The target is an archaeal ArnR1-like winged helix-turn-helix domain-containing protein.

Target sequence: MSLEFLTRSDVREILFELMWGDRFVRDLKTKTSSDDEFIEIKKRLLEDELVYDLRGDNNSPYLSLTDKGVAIVNRLYEVERILEGEDIDAD

Starting nanobody, numbered sequentially along the chain: EVQLVESGGGLVQPGGSLRLSCAASGFTFSRYVMGWFRQAPGQEREFVALIAVTVGMTDYSDSARGRFTISRDNAKNTVYLQMNSLKPEDTGVYFCAARDRHSFAGEANFSYWGQGTQVTVSS

A model of the two together, with the target as the first chain:
Amino acid sequence: MSLEFLTRSDVREILFELMWGDRFVRDLKTKTSSDDEFIEIKKRLLEDELVYDLRGDNNSPYLSLTDKGVAIVNRLYEVERILEGEDIDAD
Amino acid sequence: EVQLVESGGGLVQPGGSLRLSCAASGFTFSRYVMGWFRQAPGQEREFVALIAVTVGMTDYSDSARGRFTISRDNAKNTVYLQMNSLKPEDTGVYFCAARDRHSFAGEANFSYWGQGTQVTVSS
Repeated sequence: MSLEFLTRSDVREILFELMWGDRFVRDLKTKTSSDDEFIEIKKRLLEDELVYDLRGDNNSPYLSLTDKGVAIVNRLYEVERILEGEDIDAD
Repeated sequence: EVQLVESGGGLVQPGGSLRLSCAASGFTFSRYVMGWFRQAPGQEREFVALIAVTVGMTDYSDSARGRFTISRDNAKNTVYLQMNSLKPEDTGVYFCAARDRHSFAGEANFSYWGQGTQVTVSS
């Protein structure tokens, strides 16, 4: 996976939403410009093992972060806070 | 057995401050999204603040933003709510809640709830 992919705003929005809990695919699609773009993003997230692709009640698809996914999102969030001028102890 | 125990509530004058604590036990605290909710008499329970499994990722209701700060100490299994510039409309019972990060988001999916601590803001 390229770091360029993780800097995309639609990718970051999807990943940050998942830190609050599992999300149905229908609720995540609103973060992308099209269904085709969402399918491509989901495919790449699955290939790098950042998410599980799961089914809930009524066979409704949803995504859940893996432990690797959580680790990646934590670092992305911290970088974003630093770039926005938050004081962070570098030690 | 899972327990969430809130403390730090009380009577305070408008403009005052309170710090609520919620001590957690019986689960792996660092894997849970923690939240504060409140309920005034005759009102529906409402969201106040959330903190994700990271200590820096937080969210607030519009009424809390800028006045309240949620934080967590994973070493002490404790979540806090610092409440500043308190107003009479902040009066209510404040509940701590926990949701596994592998659960769906939303208030309905919080699995564990404390009994609440009373906050009263009046002159």

Every structure and binding outcome here is a computed prediction, not a measurement.

Trial 1 makes the replacement F104→Y in the binder's CDR3 loop, where phenylalanine rests against target D22, R23, F24 and Y62. All told, the variant is predicted to bind more weakly, so F104 stays. No reliable bound structure emerges; perhaps the site cannot accommodate the added hydroxyl.

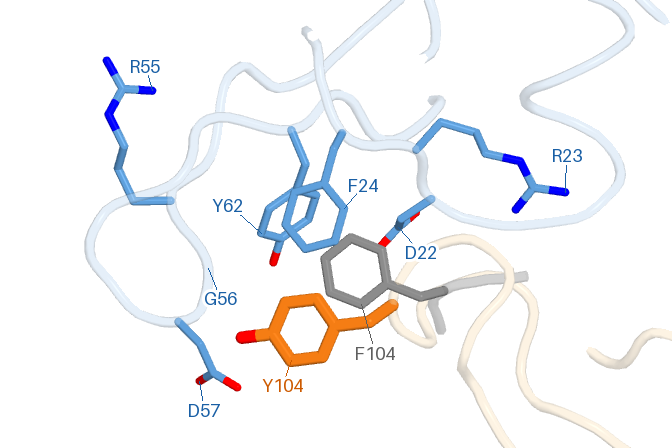
F104→Y, old side chain gray and new orange, with target D22, R23, F24, R55, G56, D57 and Y62 in blue. Each close-up shows one of several predicted models, with close polar atoms joined by dashes; some don't hold up in repeat predictions, and the text doesn't count them.

Trial 2 combines V33→L in CDR1 with A105→P in CDR3. Valine touches target W20; alanine touches target R23 and shares a backbone hydrogen bond with D22. Relative to the starting design, the pair makes the predicted interaction far stronger, and both are kept. Leucine still meets W20, while proline loses the hydrogen bond but contacts target G21 and R23. Fuller packing and a stiffer loop could each contribute.

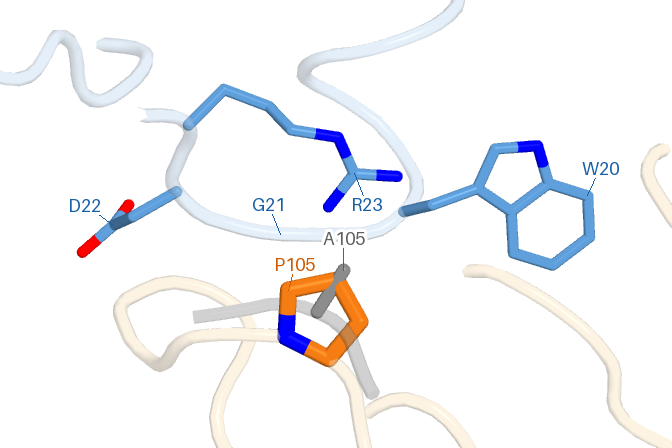
A105→P beside target W20, G21, D22 and R23.

Trial 3 pairs M57→I in CDR2 with S103→R in CDR3. Methionine nestles among target F16, M19, W20 and Y77; serine bonds backbone to backbone with target D22. Compared with the best design so far, predicted binding is judged far worse. The variant cannot be placed reliably. Branched isoleucine may fit poorly where flexible methionine lay, but arginine could also be responsible.

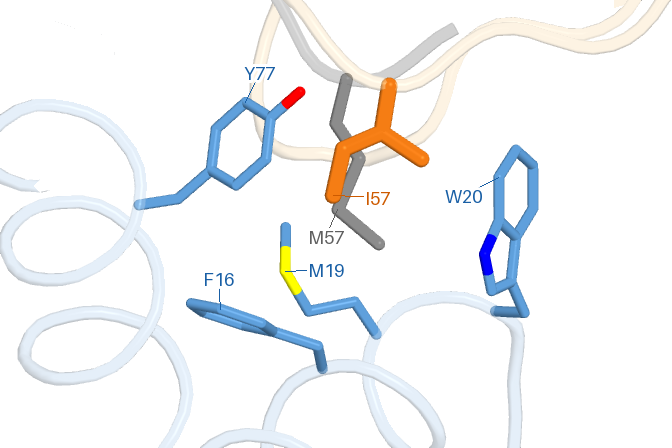
M57→I among target F16, M19, W20 and Y77.

Trial 4 tests V55→P in CDR2, where valine has no consistent target contact. Following this replacement, the binder is expected to hold about as tightly as before, and valine stays. Proline only grazes target R81, apparently adding little here.

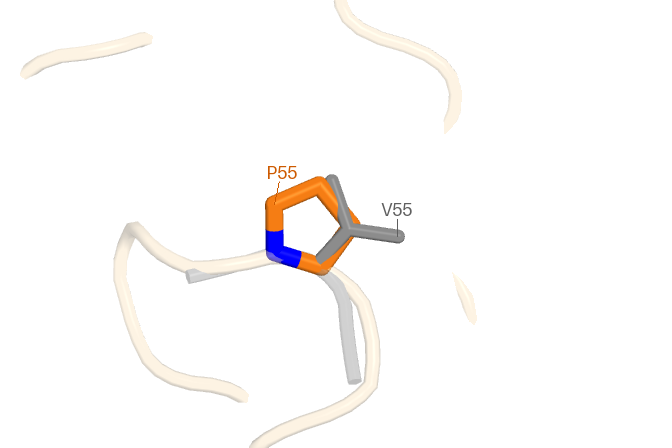
V55→P, with no target residue near enough to draw.

Trial 5 makes P105→Y, replacing the proline that lies against target G21 and R23. All told, this variant is predicted to bind far more weakly. Tyrosine meets target W20 instead, and binder F104 loses its contact with target R23, suggesting that the bulky ring displaces the loop.

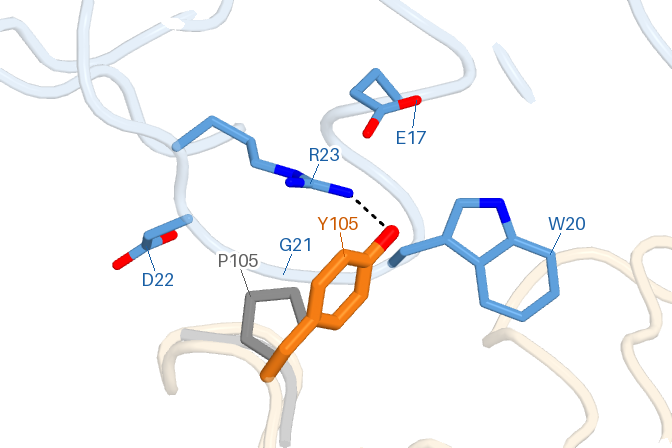
P105→Y near target E17, W20, G21, D22 and R23.

Trial 6 combines R99→F with P105→Y in CDR3. Arginine hydrogen-bonds to the backbone of target W20, and proline contacts target G21 and R23. Relative to the best design so far, the modelled interaction is far weaker. No dependable structure results. Phenylalanine's side chain cannot make arginine's bond, but tyrosine alone is already costly, so phenylalanine's share is unknown.

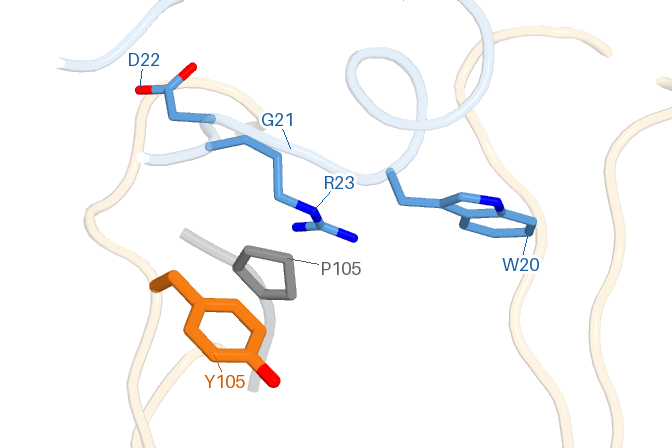
P105→Y, overlaid on the earlier design's pose, with target W20, G21, D22 and R23.

Trial 7 tests R31→N in CDR1, where arginine makes no lasting target contact. Set against the best design so far, its predicted binding is judged better, and N31 joins L33 and P105 in the binder. Asparagine makes no lasting contact either, so the contacts do not explain the gain.

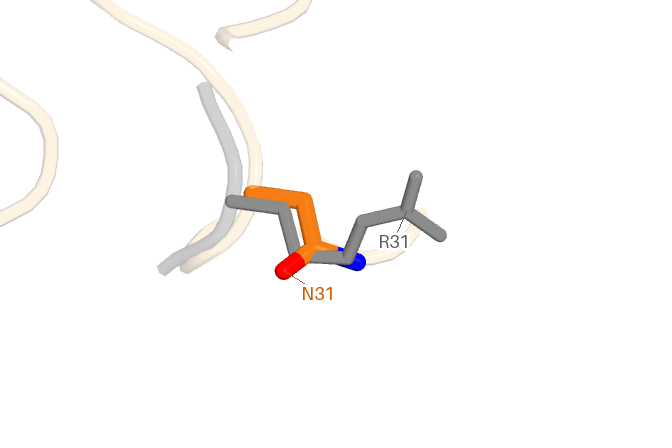
R31→N, with no target residue within drawing range.

Trial 8 makes T54→I and T58→A in CDR2. Binder T54 touches and hydrogen-bonds to target N74, while binder T58 brushes target W20. Following both replacements, expected binding is about the same, and neither is kept. Alanine still brushes W20, and isoleucine lies against target M19, N74 and Y77. That packing may offset the lost hydrogen bond.

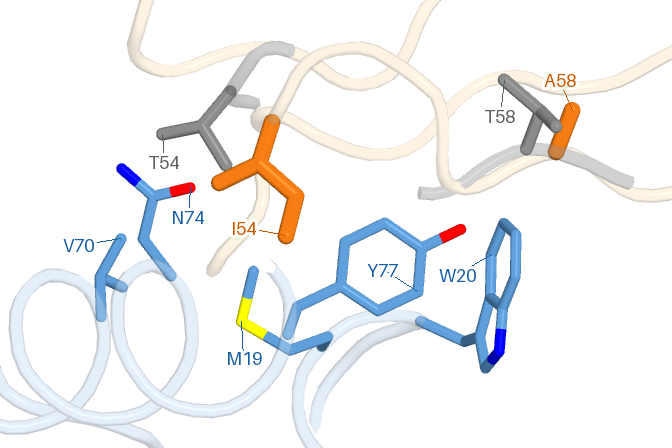
T54→I and T58→A with target M19, W20, V70, N74 and Y77.

Trial 9 joins G56→D in CDR2 to F104→Y. Glycine's backbone hydrogen-bonds to target Y77, and phenylalanine sits against target D22, R23, F24 and Y62. All told, the variant is predicted to bind far more weakly. Its placement is uncertain. Tyrosine, unfavorable alone, probably accounts for some of the loss.

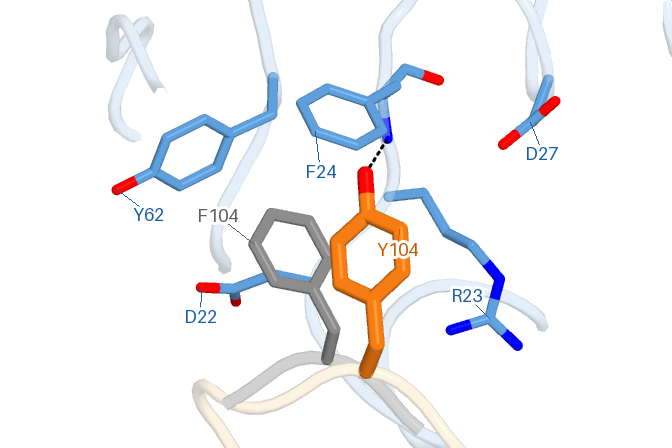
F104→Y with target D22, R23, F24, D27 and Y62.

Trial 10 combines T58→A with P105→A. Threonine skims target W20, and proline contacts target G21 and R23. Relative to the best design so far, the pair makes the computed interaction weaker. Binder A58 still skims W20, but A105 holds no consistent contact, making the loss of proline the likelier cause.

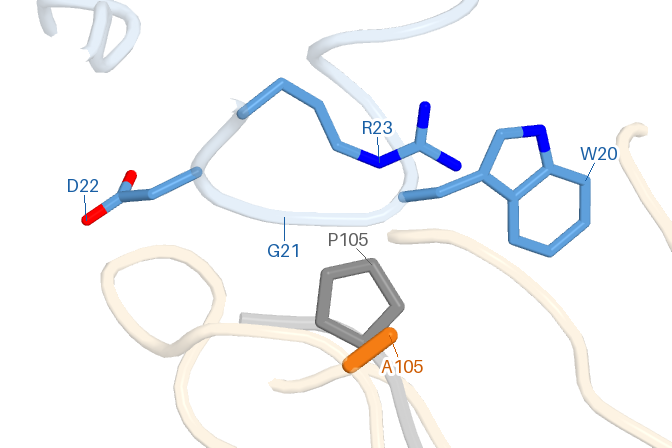
P105→A beside target W20, G21, D22 and R23.

Trial 11 makes V55→I and R101→K. Valine now grazes target Y77 and R81. Arginine, in CDR3, forms a salt bridge with target D67, hydrogen-bonds to the L65 backbone and touches V70. Predicted binding is judged far worse than that of the best design so far. Lysine merely brushes target M19, W20 and G21. Isoleucine meets target N74 and Y77, while binder T54 and G56 lose their hydrogen bonds. Positive charge alone may not substitute for arginine's reach and bonding geometry, though either replacement could be at fault.

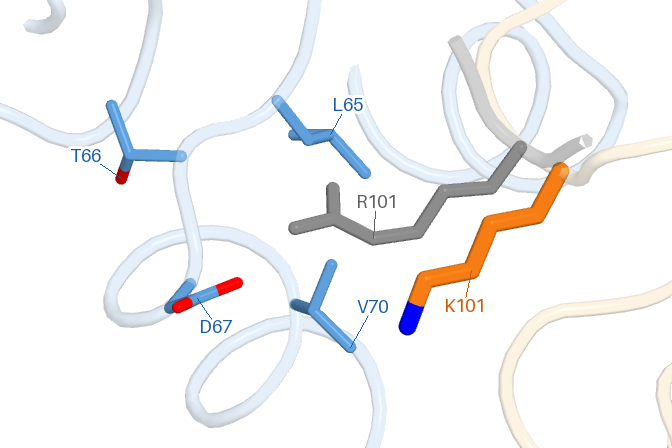
R101→K with target L65, T66, D67 and V70.

Trial 12 pairs T54→G with G56→D, at positions that hydrogen-bond to target N74 and Y77 respectively. Following these replacements, the binder is expected to hold about as tightly, and neither is adopted. The new glycine only skims target M19 and N74. Aspartate keeps the backbone bond, touches target Y77 and R81, and forms a salt bridge with R81, plausibly balancing the loss of threonine.

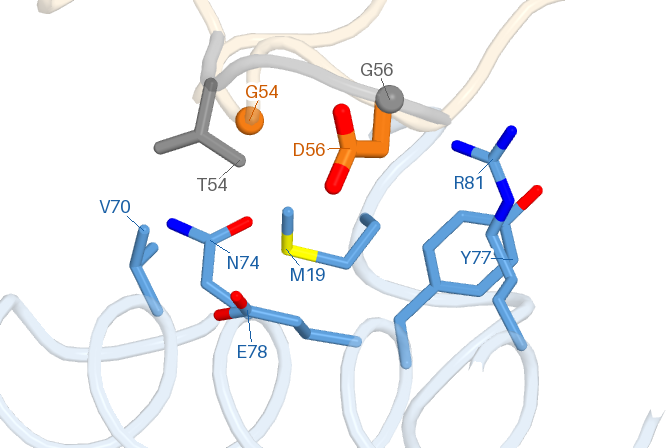
T54→G and G56→D with target M19, V70, N74, Y77, E78 and R81.

Trial 13 tests T54→I alone, replacing the threonine bonded to target N74. All told, the variant is predicted to bind much as before, so threonine stays. Isoleucine again contacts target M19, N74 and Y77, which suggests an even trade of hydrogen bonding for nonpolar packing.

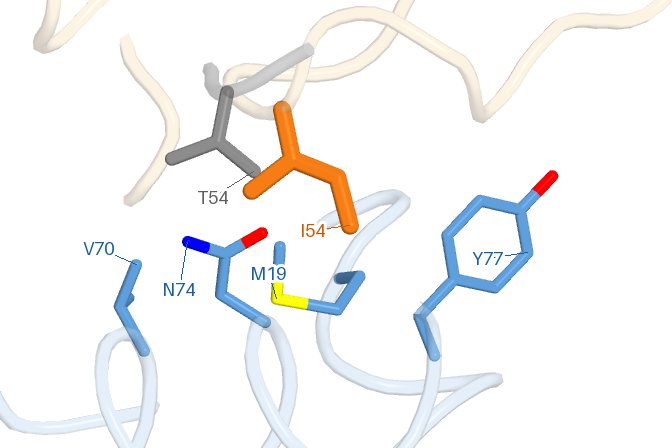
T54→I with target M19, V70, N74 and Y77.

Trial 14 makes F104→L and P105→A, replacing neighbors that together cover target G21 through F24 and Y62. Relative to the best design so far, the predicted interaction is far weaker. Leucine keeps phenylalanine's partners except target R23. Alanine touches R23 and regains the backbone bond to target D22, but misses G21. Losing the flat aromatic face and losing proline's rigidity may both matter.

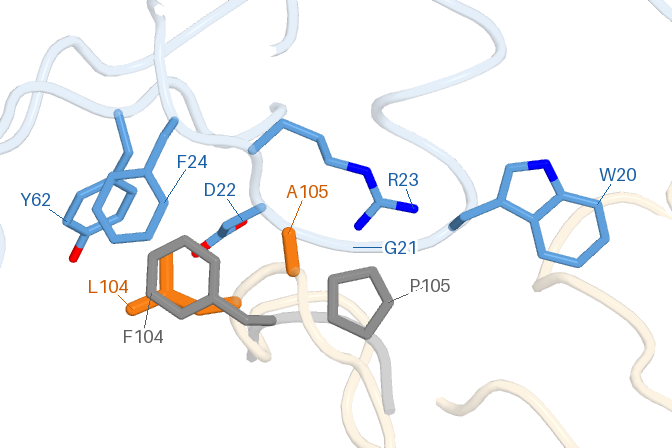
F104→L and P105→A with target W20 through F24 and Y62.

Trial 15 combines S103→K with F104→W. Serine shares a backbone bond with target D22, and phenylalanine contacts target D22, R23, F24 and Y62. Against the best design so far, computed binding is judged far worse. All those contacts persist, so they do not explain the drop. Tryptophan may be too large, or lysine's charge unwelcome near target R23.

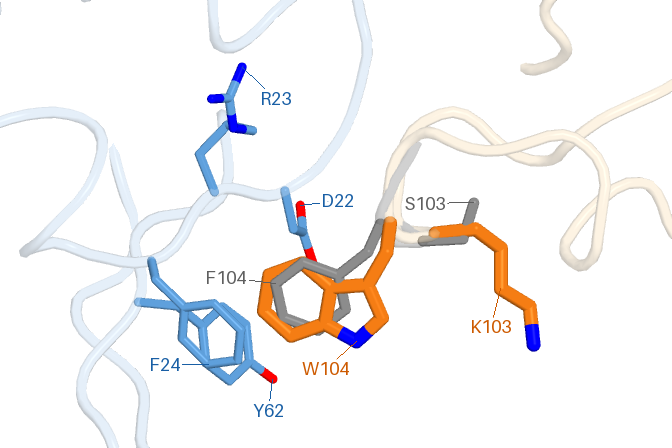
S103→K and F104→W with target D22, R23, F24 and Y62.

Trial 16 tests L33→V, where leucine leans on target W20. Following this replacement, the binder is expected to hold less tightly. Valine still meets W20, and binder A52 gains contact with target M19, but binder T54 and P105 lose their packing against target N74 and G21 respectively. This isolates a benefit of leucine, whose extra reach may help seat the other loops.

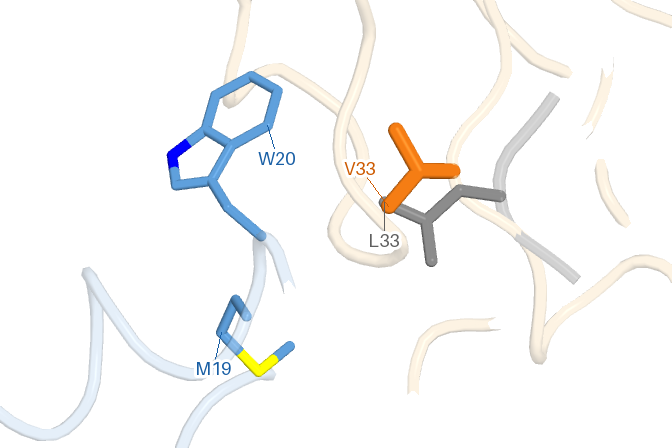
L33→V beside target M19 and W20.

Trial 17 pairs R101→Q with P105→A. Arginine engages target L65, D67 and V70, and proline touches target G21 and R23. All told, the variant is predicted to bind far more weakly. Glutamine only grazes target G21, D22 and V70, and alanine scarcely reaches R23. Binder H102 gains a hydrogen bond to the target L65 backbone, apparently too little to replace the salt bridge and packing.

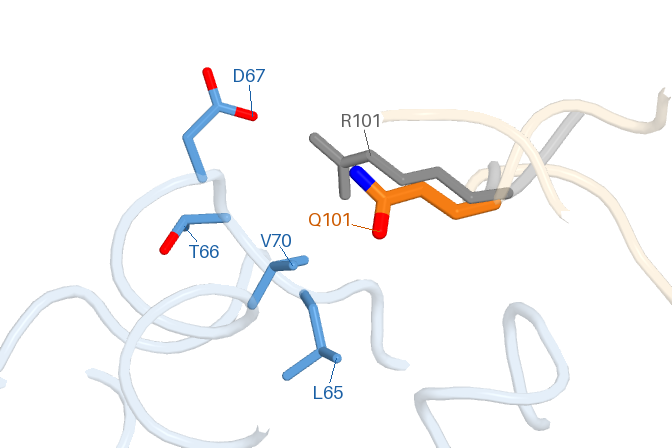
R101→Q with target L65, T66, D67 and V70.

Trial 18 combines T54→I with V55→P. Threonine bonds to target N74, and valine brushes target Y77 and R81. Relative to the best design so far, the pair makes the predicted interaction stronger, and both are kept. Isoleucine now reaches target V73 as well as M19, N74 and Y77, while proline's backbone hydrogen-bonds to R81. Neither helps alone, although proline's solo trial precedes R31→N. Proline may shape the loop so that isoleucine fits more closely.

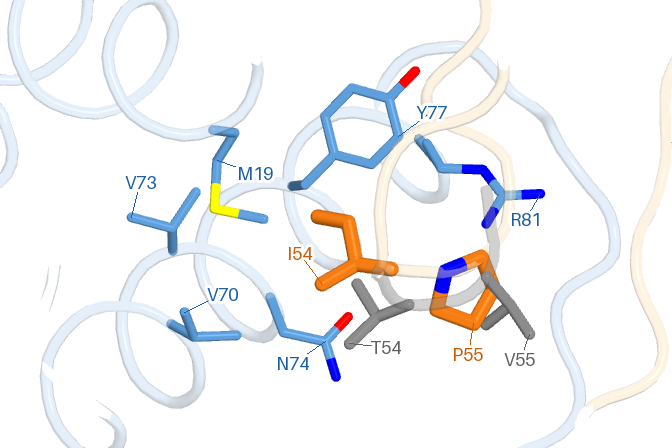
T54→I and V55→P with target M19, V70, V73, N74, Y77 and R81.

The overall best design carries R31→N, V33→L, T54→I, V55→P and A105→P, and is predicted to bind far better than the starting nanobody.

Final sequence: EVQLVESGGGLVQPGGSLRLSCAASGFTFSNYLMGWFRQAPGQEREFVALIAVIPGMTDYSDSARGRFTISRDNAKNTVYLQMNSLKPEDTGVYFCAARDRHSFPGEANFSYWGQGTQVTVSS

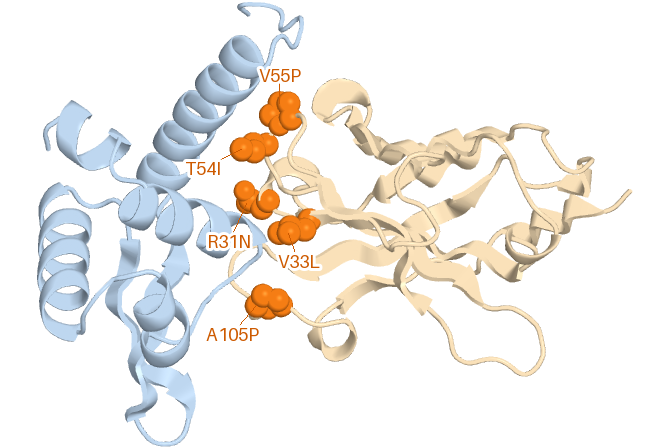
The whole final complex, target pale blue and binder pale orange, with side chains that differ from the start as orange spheres.

The predictions favor a binder that covers the target's nonpolar helical surface. Binder L33, L50, A52, M57 and D59 surround target W20, with leucine preferred to valine at 33. Nonpolar I54 and rigid P55 work as a pair along target V73 to R81. In CDR3, the favored designs keep R99 bonded to the target W20 backbone, R101 bridging to target D67, and aromatic F104 followed by proline against the target's G21 to F24 loop. Asparagine is preferred to arginine at binder position 31, for no evident structural reason.

The predictions argue against tyrosine at binder position 104 or 105. Every variant that replaces binder M57, R99, R101 or S103, puts leucine or tryptophan at 104, or restores alanine at 105 also fares worse, although those replacements come only in pairs and their individual costs remain uncertain.